# A nanobody at the helix edge of a C40 peptidase

A small alanine, in a loop just past the end of a helix, lay at the heart of the site where a nanobody met its target, a C40 family peptidase from Gammaproteobacteria. All structures and binding outcomes described here were computed, and none came from an assay.

Target sequence: MSQTLLSQHQQWQGVPHRWGGEDRRGLDCSALVQLTYAQHFALALPRTTAGQALVGQAIPRQQVQAGDLVFFKTGPSQRHVGMMVDQQRFLHVSSSKGVILSQLDNPYWRRHYWQMRRVL

Starting nanobody: QVQLQESGGGLVQAGGSLRLSCAASGSTFSIILMGWYRQAPGKEREFVAAINSLGRTNYADSVKGRFTISRDNAKNTVYLQMNSLKPEDTAVYYCAVLLLTRLGEDYWGQGTQVTVSS

Backbone model:
Amino acid sequence: MSQTLLSQHQQWQGVPHRWGGEDRRGLDCSALVQLTYAQHFALALPRTTAGQALVGQAIPRQQVQAGDLVFFKTGPSQRHVGMMVDQQRFLHVSSSKGVILSQLDNPYWRRHYWQMRRVL
Amino acid sequence: QVQLQESGGGLVQAGGSLRLSCAASGSTFSIILMGWYRQAPGKEREFVAAINSLGRTNYADSVKGRFTISRDNAKNTVYLQMNSLKPEDTAVYYCAVLLLTRLGEDYWGQGTQVTVSS
């Protein structure tokens, strides 16, 4: 699991992505999750962060495993999703940096943490 | 853009077998996931099986061990071999695809009826 997601990061890191060809602002966070799970696990996840936040089983932070989906509340109506690579790092799409790895113990991500879900 | 044509449905006795096919045609495209869903009267559409471009498969628990999904990449065709059929498998079966360039859009066939009699 972790190596699959690390390879995904190497392939896509920093690259703005416009899969679907409609949004001039690039690939969003839930699209990367949907793409990754389809391409590597033959699992169709919902297109939106809101839909993805409802699937699978809720997982306590302390029980995280690679592949778990991590969710954040980044604004009053804004939600964000990534994929856990290990106990601390997650792969996601930053609006400013594109596809990157970030850490849960970063003060910004720690403050905005919402939940984790396991779909595999 | 993408047209999906299902075939292979019909009436079969319990314990019997059917093989469904779905051919995808249209403009040049990259299909990352092909699958089957089903909908019985008065019920919500449910997932049956999927296969991705790498040949990895995923099955609903209710069909594991009885159904097998496969694909022919040269023909852009997905197959569902349905064995040991039960009356509860009776439904309209829909083919669906997910394109690499259109992640937010699902493409569906018109469906094929499968009826399993006791």

Residues are numbered sequentially along each chain, without an antibody numbering scheme. That alanine, target Ala42, touched binder Leu33 of CDR1 and Asn52 and Asn58 of CDR2, while Leu103 of CDR3 rested on the helix at target Ala31 and Leu35. Each variant was built on the best design so far, the baseline, and compared with it.

## The end of the helix

The Asn52Leu variant was predicted to bind far more loosely than the baseline. Asn52 had hydrogen-bonded to the backbone of target Ala38 and Gln39, and with leucine no reliable pose emerged. A hydrocarbon side chain cannot make those bonds, which probably explains the loss.

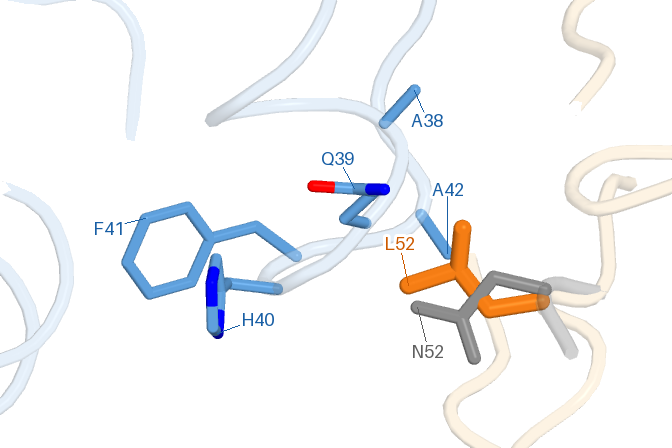
Asn52Leu overlaid on the earlier pose at target Ala38 to Ala42, with the old side chain gray, the new one orange and target residues blue. These views use one predicted model apiece and draw its polar contacts as dashes; some don't hold up in repeat predictions, and the text doesn't count them.

Introducing Ile32Tyr/Arg56Ser/Asn58Val lowered predicted binding sharply. Ile32 in CDR1 had packed against target Ala38 and Gln39, while in CDR2 Arg56 bonded to the His40 backbone and Asn58 touched Ala42. The variant could not be placed with confidence, and no single change could be blamed.

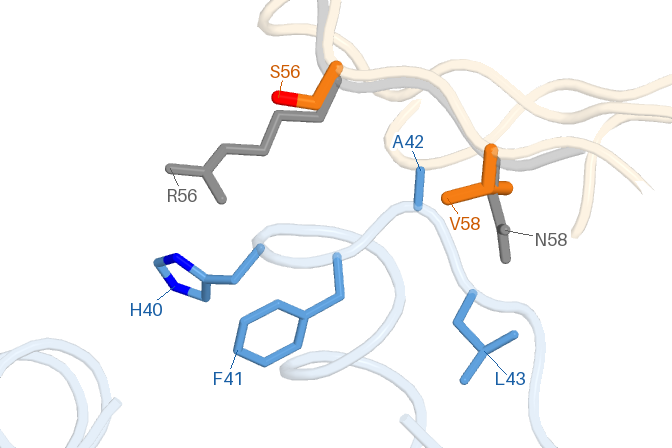
Arg56Ser/Asn58Val overlaid on the earlier pose beside target His40 to Leu43.

Ile32Thr/Leu100Phe was a predicted regression, again with an uncertain pose. Threonine offered less nonpolar surface to target Ala38 and Gln39, a plausible cost, but it arrived with a change at Leu100 in CDR3, which had only grazed Leu35 and Gln39.

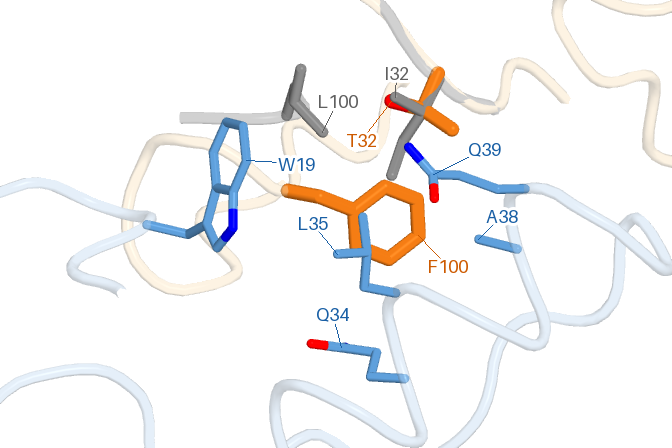
Ile32Thr/Leu100Phe overlaid on the earlier pose near target Leu35, Ala38 and Gln39.

With Thr57Leu/Arg102Val swapped in, the nanobody was modelled as a weaker binder and had no dependable pose. Thr57 in CDR2 had merely brushed target Ala42, and Arg102 in CDR3 had no lasting contact, so the contacts did not explain the result.

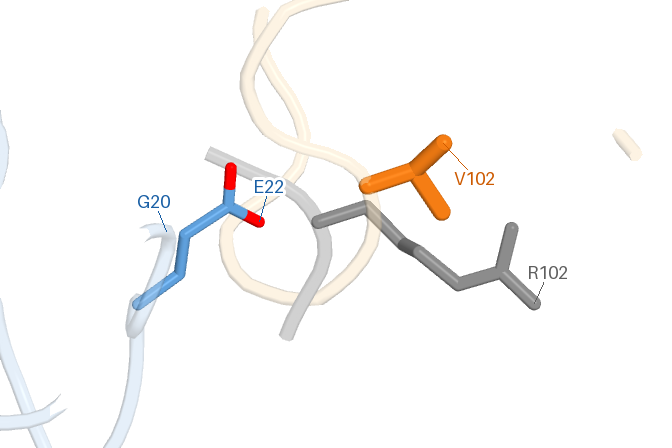
Arg102Val near target Gly20 and Glu22.

Given Asn52Ser/Leu54Ser, the variant was expected to surpass the baseline. Both CDR2 serines hydrogen-bonded to the backbone of target Gln39, which Leu54 had hardly reached. Binder Ala50 also gained packing on Ala42, and Arg56 on His40. Short hydroxyl side chains may have let the loop settle closer to the helix end. The pair became the new baseline.

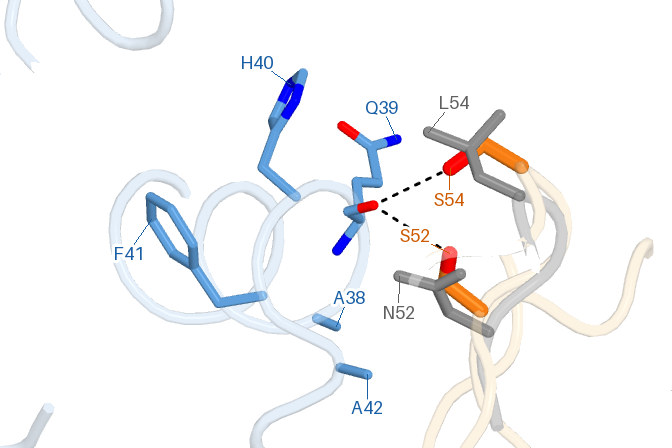
Asn52Ser/Leu54Ser beside target Ala38 to Ala42.

## The helix face and its flanking loops

Thr57Ser/Leu99Ile/Leu103Glu weakened predicted binding. Position 57 stayed marginal, but in CDR3 Ile99 lost the packing that leucine had made on target Gln34, Leu35 and Ala38. Leu103 had covered Glu22, Ala31, Leu35 and Arg47, with a backbone hydrogen bond to Glu22, whereas glutamate only skimmed Glu22 and Arg47. A charge probably suited this partly nonpolar patch poorly, and new contacts from binder residues 98, 100 and 101 did not compensate.

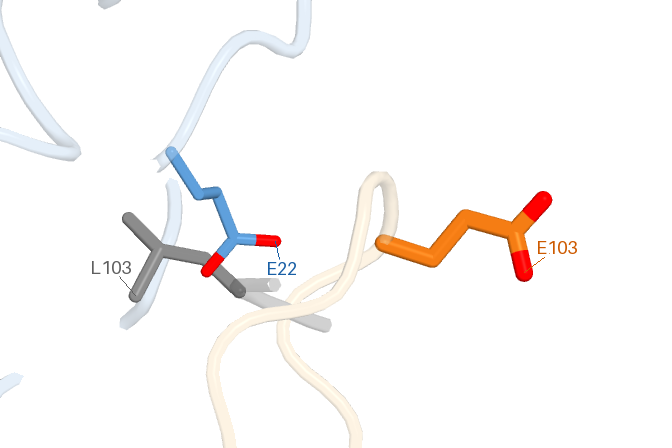
Leu103Glu near target Glu22, with the old binder overlaid on the new pose.

The Ala50Met variant was predicted to bind more loosely. Methionine, at the base of CDR2, still touched target Ala42, but binder Leu98 lost Ala44 and Leu99 lost Gln34 and Leu35. The extra bulk may have nudged CDR3 off the surface.

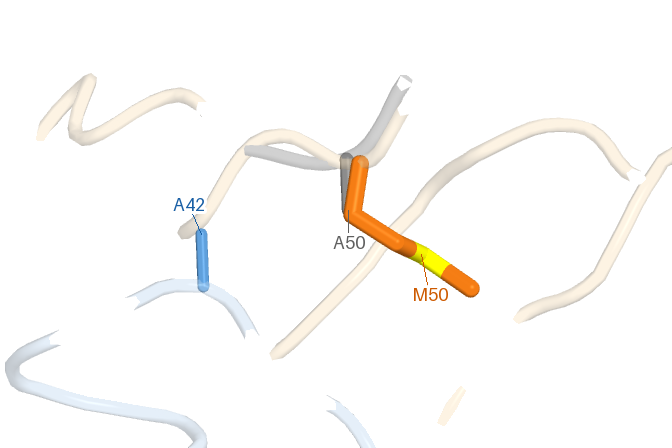
Ala50Met beside target Ala42.

Introducing Thr57Pro/Leu103Val lowered predicted binding. Proline remained at the fringe of target Ala42, and binder Ser54 lost its bond to Gln39. Valine gave up leucine's packing on Ala31 and Leu35, perhaps because it was too short, though proline could also have distorted CDR2.

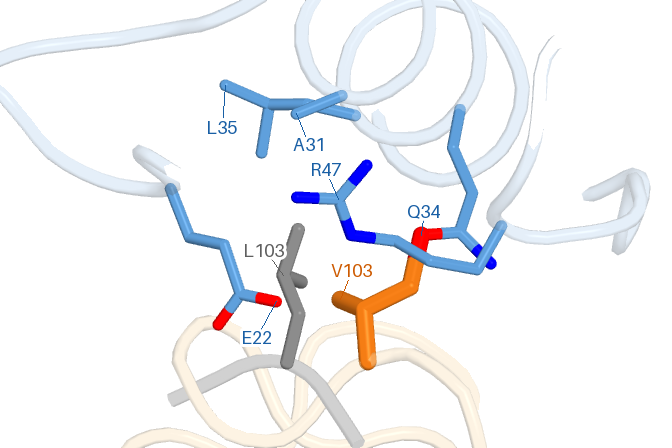
Leu103Val among target Glu22, Ala31, Gln34, Leu35 and Arg47.

Arg56Ser brought no clear change in predicted binding and was not kept. Serine retained the packing on target His40 and added hydrogen bonds to the Gln39 and His40 backbone, while binder Ala50 lost Ala42. A positive charge thus seemed dispensable here.

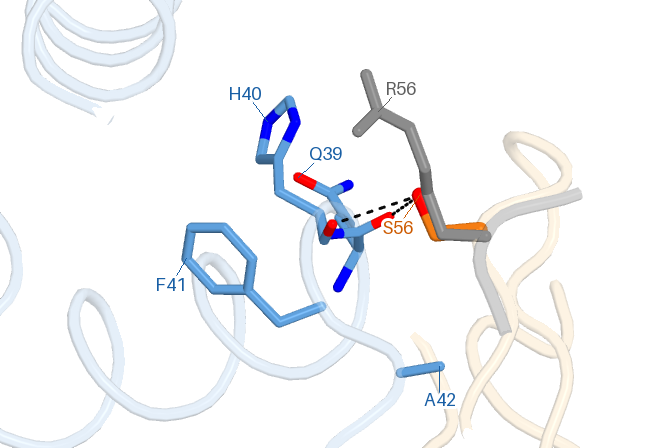
Arg56Ser beside target Gln39 to Ala42.

With Leu33Lys/Asn58Met/Leu103Ala swapped in, the nanobody was modelled as a far weaker binder, with no trustworthy pose. Leu33 had lain across target Ala38, Ala42 and Ala44, an unpromising place for a charge. Methionine could not reproduce Asn58's hydrogen bond to the Ala42 backbone, and alanine removed most of Leu103's packing surface. Any of these could have contributed.

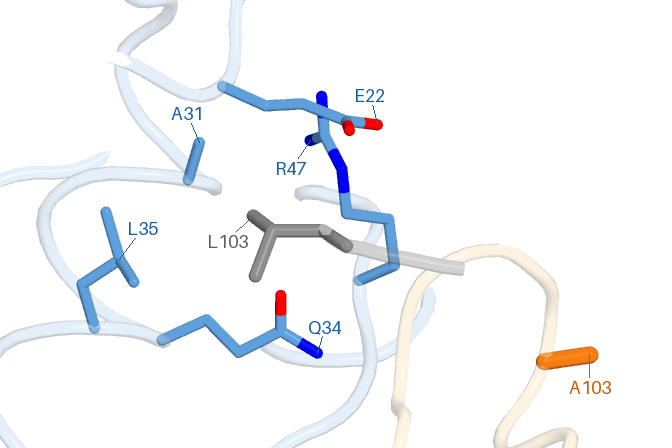
Leu103Ala overlaid on the earlier pose near target Glu22, Ala31 and Leu35.

## The alanine patch

Given Ile32Val/Leu98Val, the variant was expected to fall short of the baseline. Position 32 traded target Ala38 for Gln39, and Val98 in CDR3 scarcely reached Ala44, where leucine had packed. Binder Leu99 also lost Gln34 and Leu35, although Leu100 picked up Leu35. The shorter side chains probably filled the interface less well.

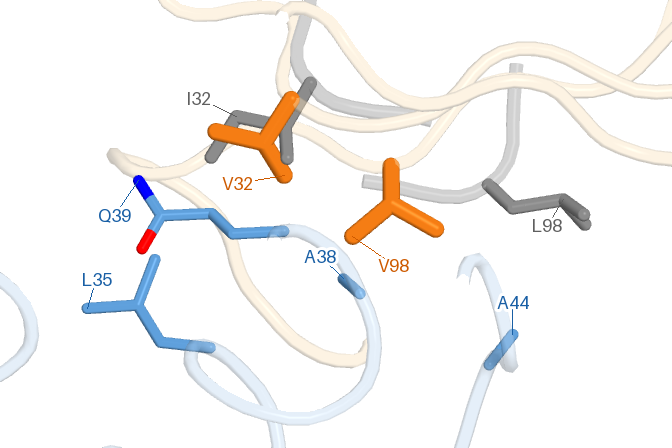
Ile32Val/Leu98Val near target Leu35, Ala38, Gln39 and Ala44.

Leu98Phe weakened predicted binding. The ring made no lasting contact with target Ala44, and the neighboring leucines changed contacts just as in the preceding variant. Since both a smaller and a larger residue lost this packing, leucine's shape seemed to matter.

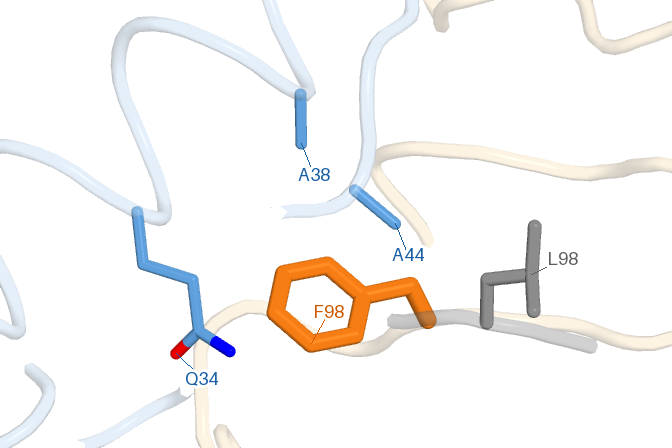
Leu98Phe near target Gln34, Ala38 and Ala44.

The Leu33Trp variant was predicted to bind far more loosely. Leucine had fitted against target Ala38, Ala42 and Ala44, and no convincing pose was found with tryptophan. Alanines leave the backbone close to the surface, so there was probably no room for an indole ring.

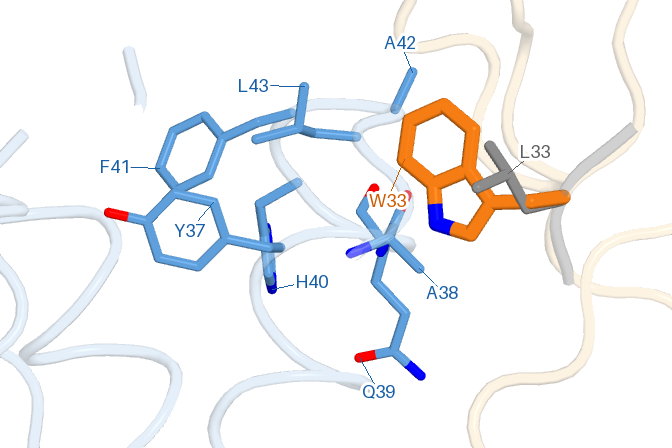
Leu33Trp overlaid on the earlier pose beside target Tyr37 to Leu43.

## The rim of the site

Introducing Ser54Leu/Arg56Lys/Leu100Phe raised predicted binding, and all three changes were carried forward. The restored Leu54 exchanged a hydrogen bond for packing on target Gln39 and His40, and Lys56 kept arginine's contact with His40. Phe100 brushed Glu22, where leucine had held no steady contact. Binder Ala50 lost Ala42, and Leu99 and Leu103 lost Leu35, so the contacts did not fully explain the gain. Of the two earlier serines, only Ser52 remained.

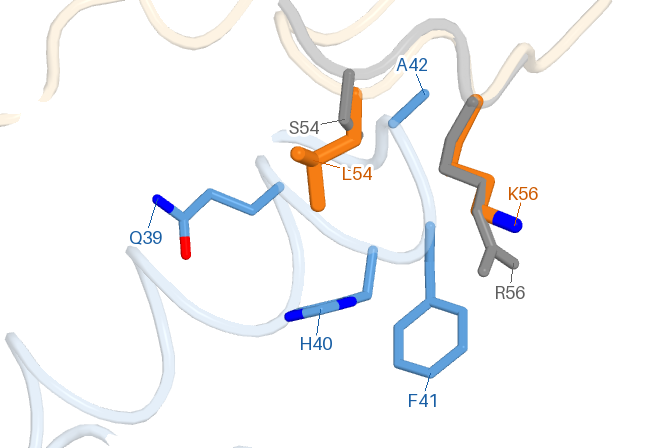
Ser54Leu/Arg56Lys beside target Gln39 to Ala42.

Asp106Phe left predicted binding about level with the baseline and was not kept. The ring, late in CDR3, packed on target Ala44, whereas aspartate had made no steady contact. Covering one methyl group at the edge apparently added little.

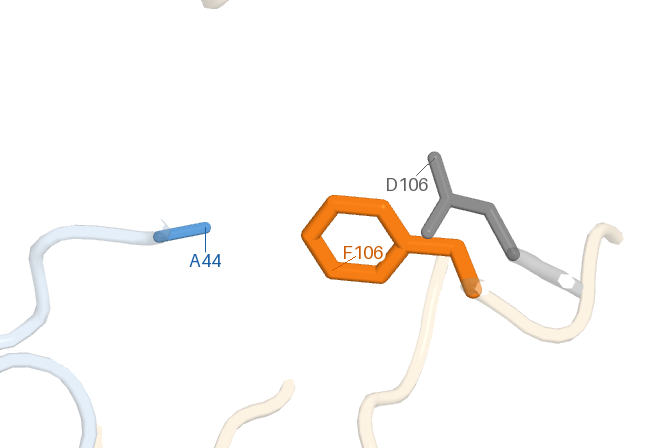
Asp106Phe beside target Ala44.

## CDR3 and the acidic loop

With Thr101Ser swapped in, the nanobody was modelled as a stronger binder and became the baseline. Threonine had grazed target Glu22, and serine grazed both Glu22 and Asp23, too small a difference to explain the gain. Losing the branch may have freed CDR3 to settle, since in models of this baseline binder Phe100 packed on target Trp12, Asp23 and Leu35.

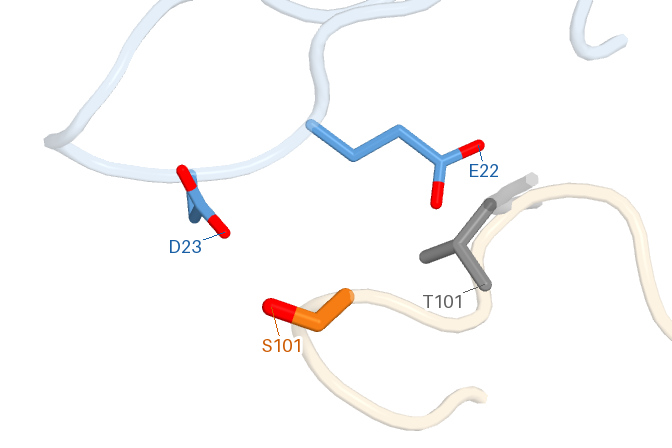
Thr101Ser near target Glu22 and Asp23, with the old binder overlaid on the new pose.

Given Leu103Ser, the variant was expected to fall short of the baseline. Serine kept the backbone hydrogen bond to target Glu22, but lost one to Gln34 and all of leucine's packing on Glu22, Ala31, Gln34 and Leu35. The pose shifted, and binder Phe100 left Trp12 and Leu35. This lone change suggested that leucine's nonpolar bulk anchored the loop.

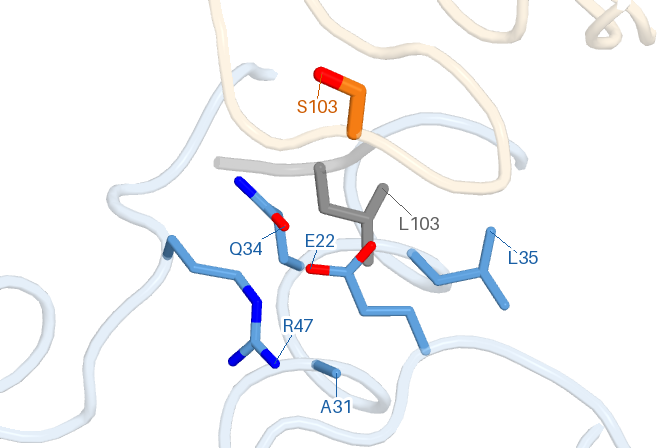
Leu103Ser among target Glu22, Ala31, Gln34, Leu35 and Arg47.

Ser52Gly/Phe100Gly/Ser101Asn greatly weakened predicted binding. Gly52 lost the hydrogen bond to target Gln39, Gly100 lost the ring's packing on Trp12, Asp23 and Leu35, and Asn101 made no steady contact. Binder Ile32 also left Leu35, and Arg102 lost its backbone bond to Glu22. New packing by Leu98 and Leu99 did not offset these losses in two loops.

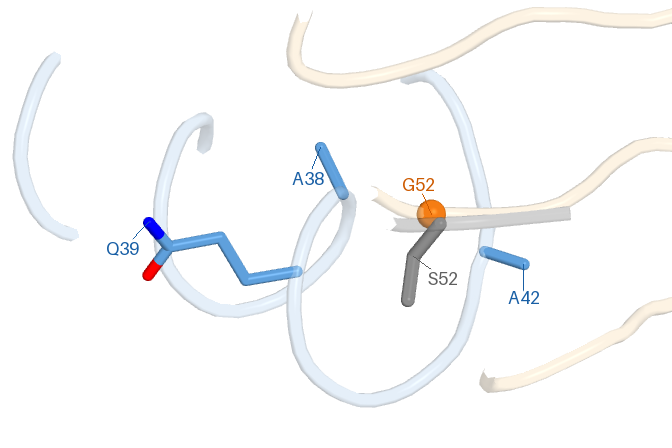
Ser52Gly beside target Ala38, Gln39 and Ala42.

## The whole interface

The best design carried Asn52Ser/Arg56Lys/Leu100Phe/Thr101Ser. It was predicted to bind far better than the starting nanobody, with moderate confidence in the modelled interface.

Final nanobody: QVQLQESGGGLVQAGGSLRLSCAASGSTFSIILMGWYRQAPGKEREFVAAISSLGKTNYADSVKGRFTISRDNAKNTVYLQMNSLKPEDTAVYYCAVLLFSRLGEDYWGQGTQVTVSS

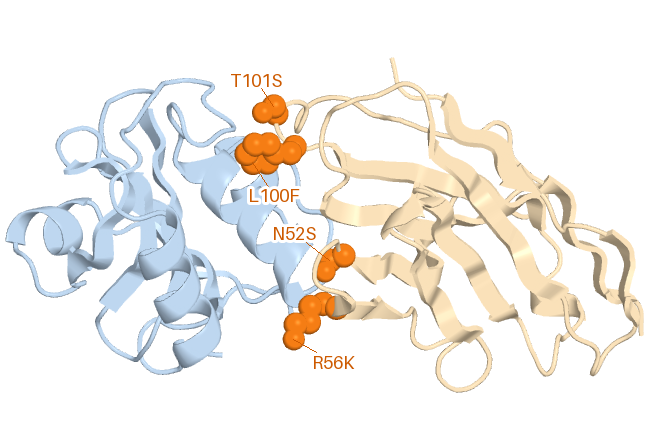
The final complex, with the target pale blue, the binder pale orange and side chains differing from the start as orange spheres.

The predictions favored medium-sized aliphatic side chains against the target's helix and alanine patch: binder Leu33 on Ala38, Ala42 and Ala44, Ile32 on Leu35, Ala38 and Gln39, and Leu103 on Ala31, Gln34 and Leu35. The exposed target backbone suited short polar partners, with binder Ser52 bonding to Gln39 and Asn58 to Ala42. Beside them, Leu54 and Lys56 covered target His40, although position 56 also tolerated serine.

In CDR3, the favored design set Phe100 against target Trp12 and Leu35, followed it with a small Ser101, and bonded to Glu22 through the backbone of residues 102 and 103. The predictions argued against extra bulk at binder positions 33, 50 and 98, a hydrophobic residue at 52, and shorter or polar replacements at 103.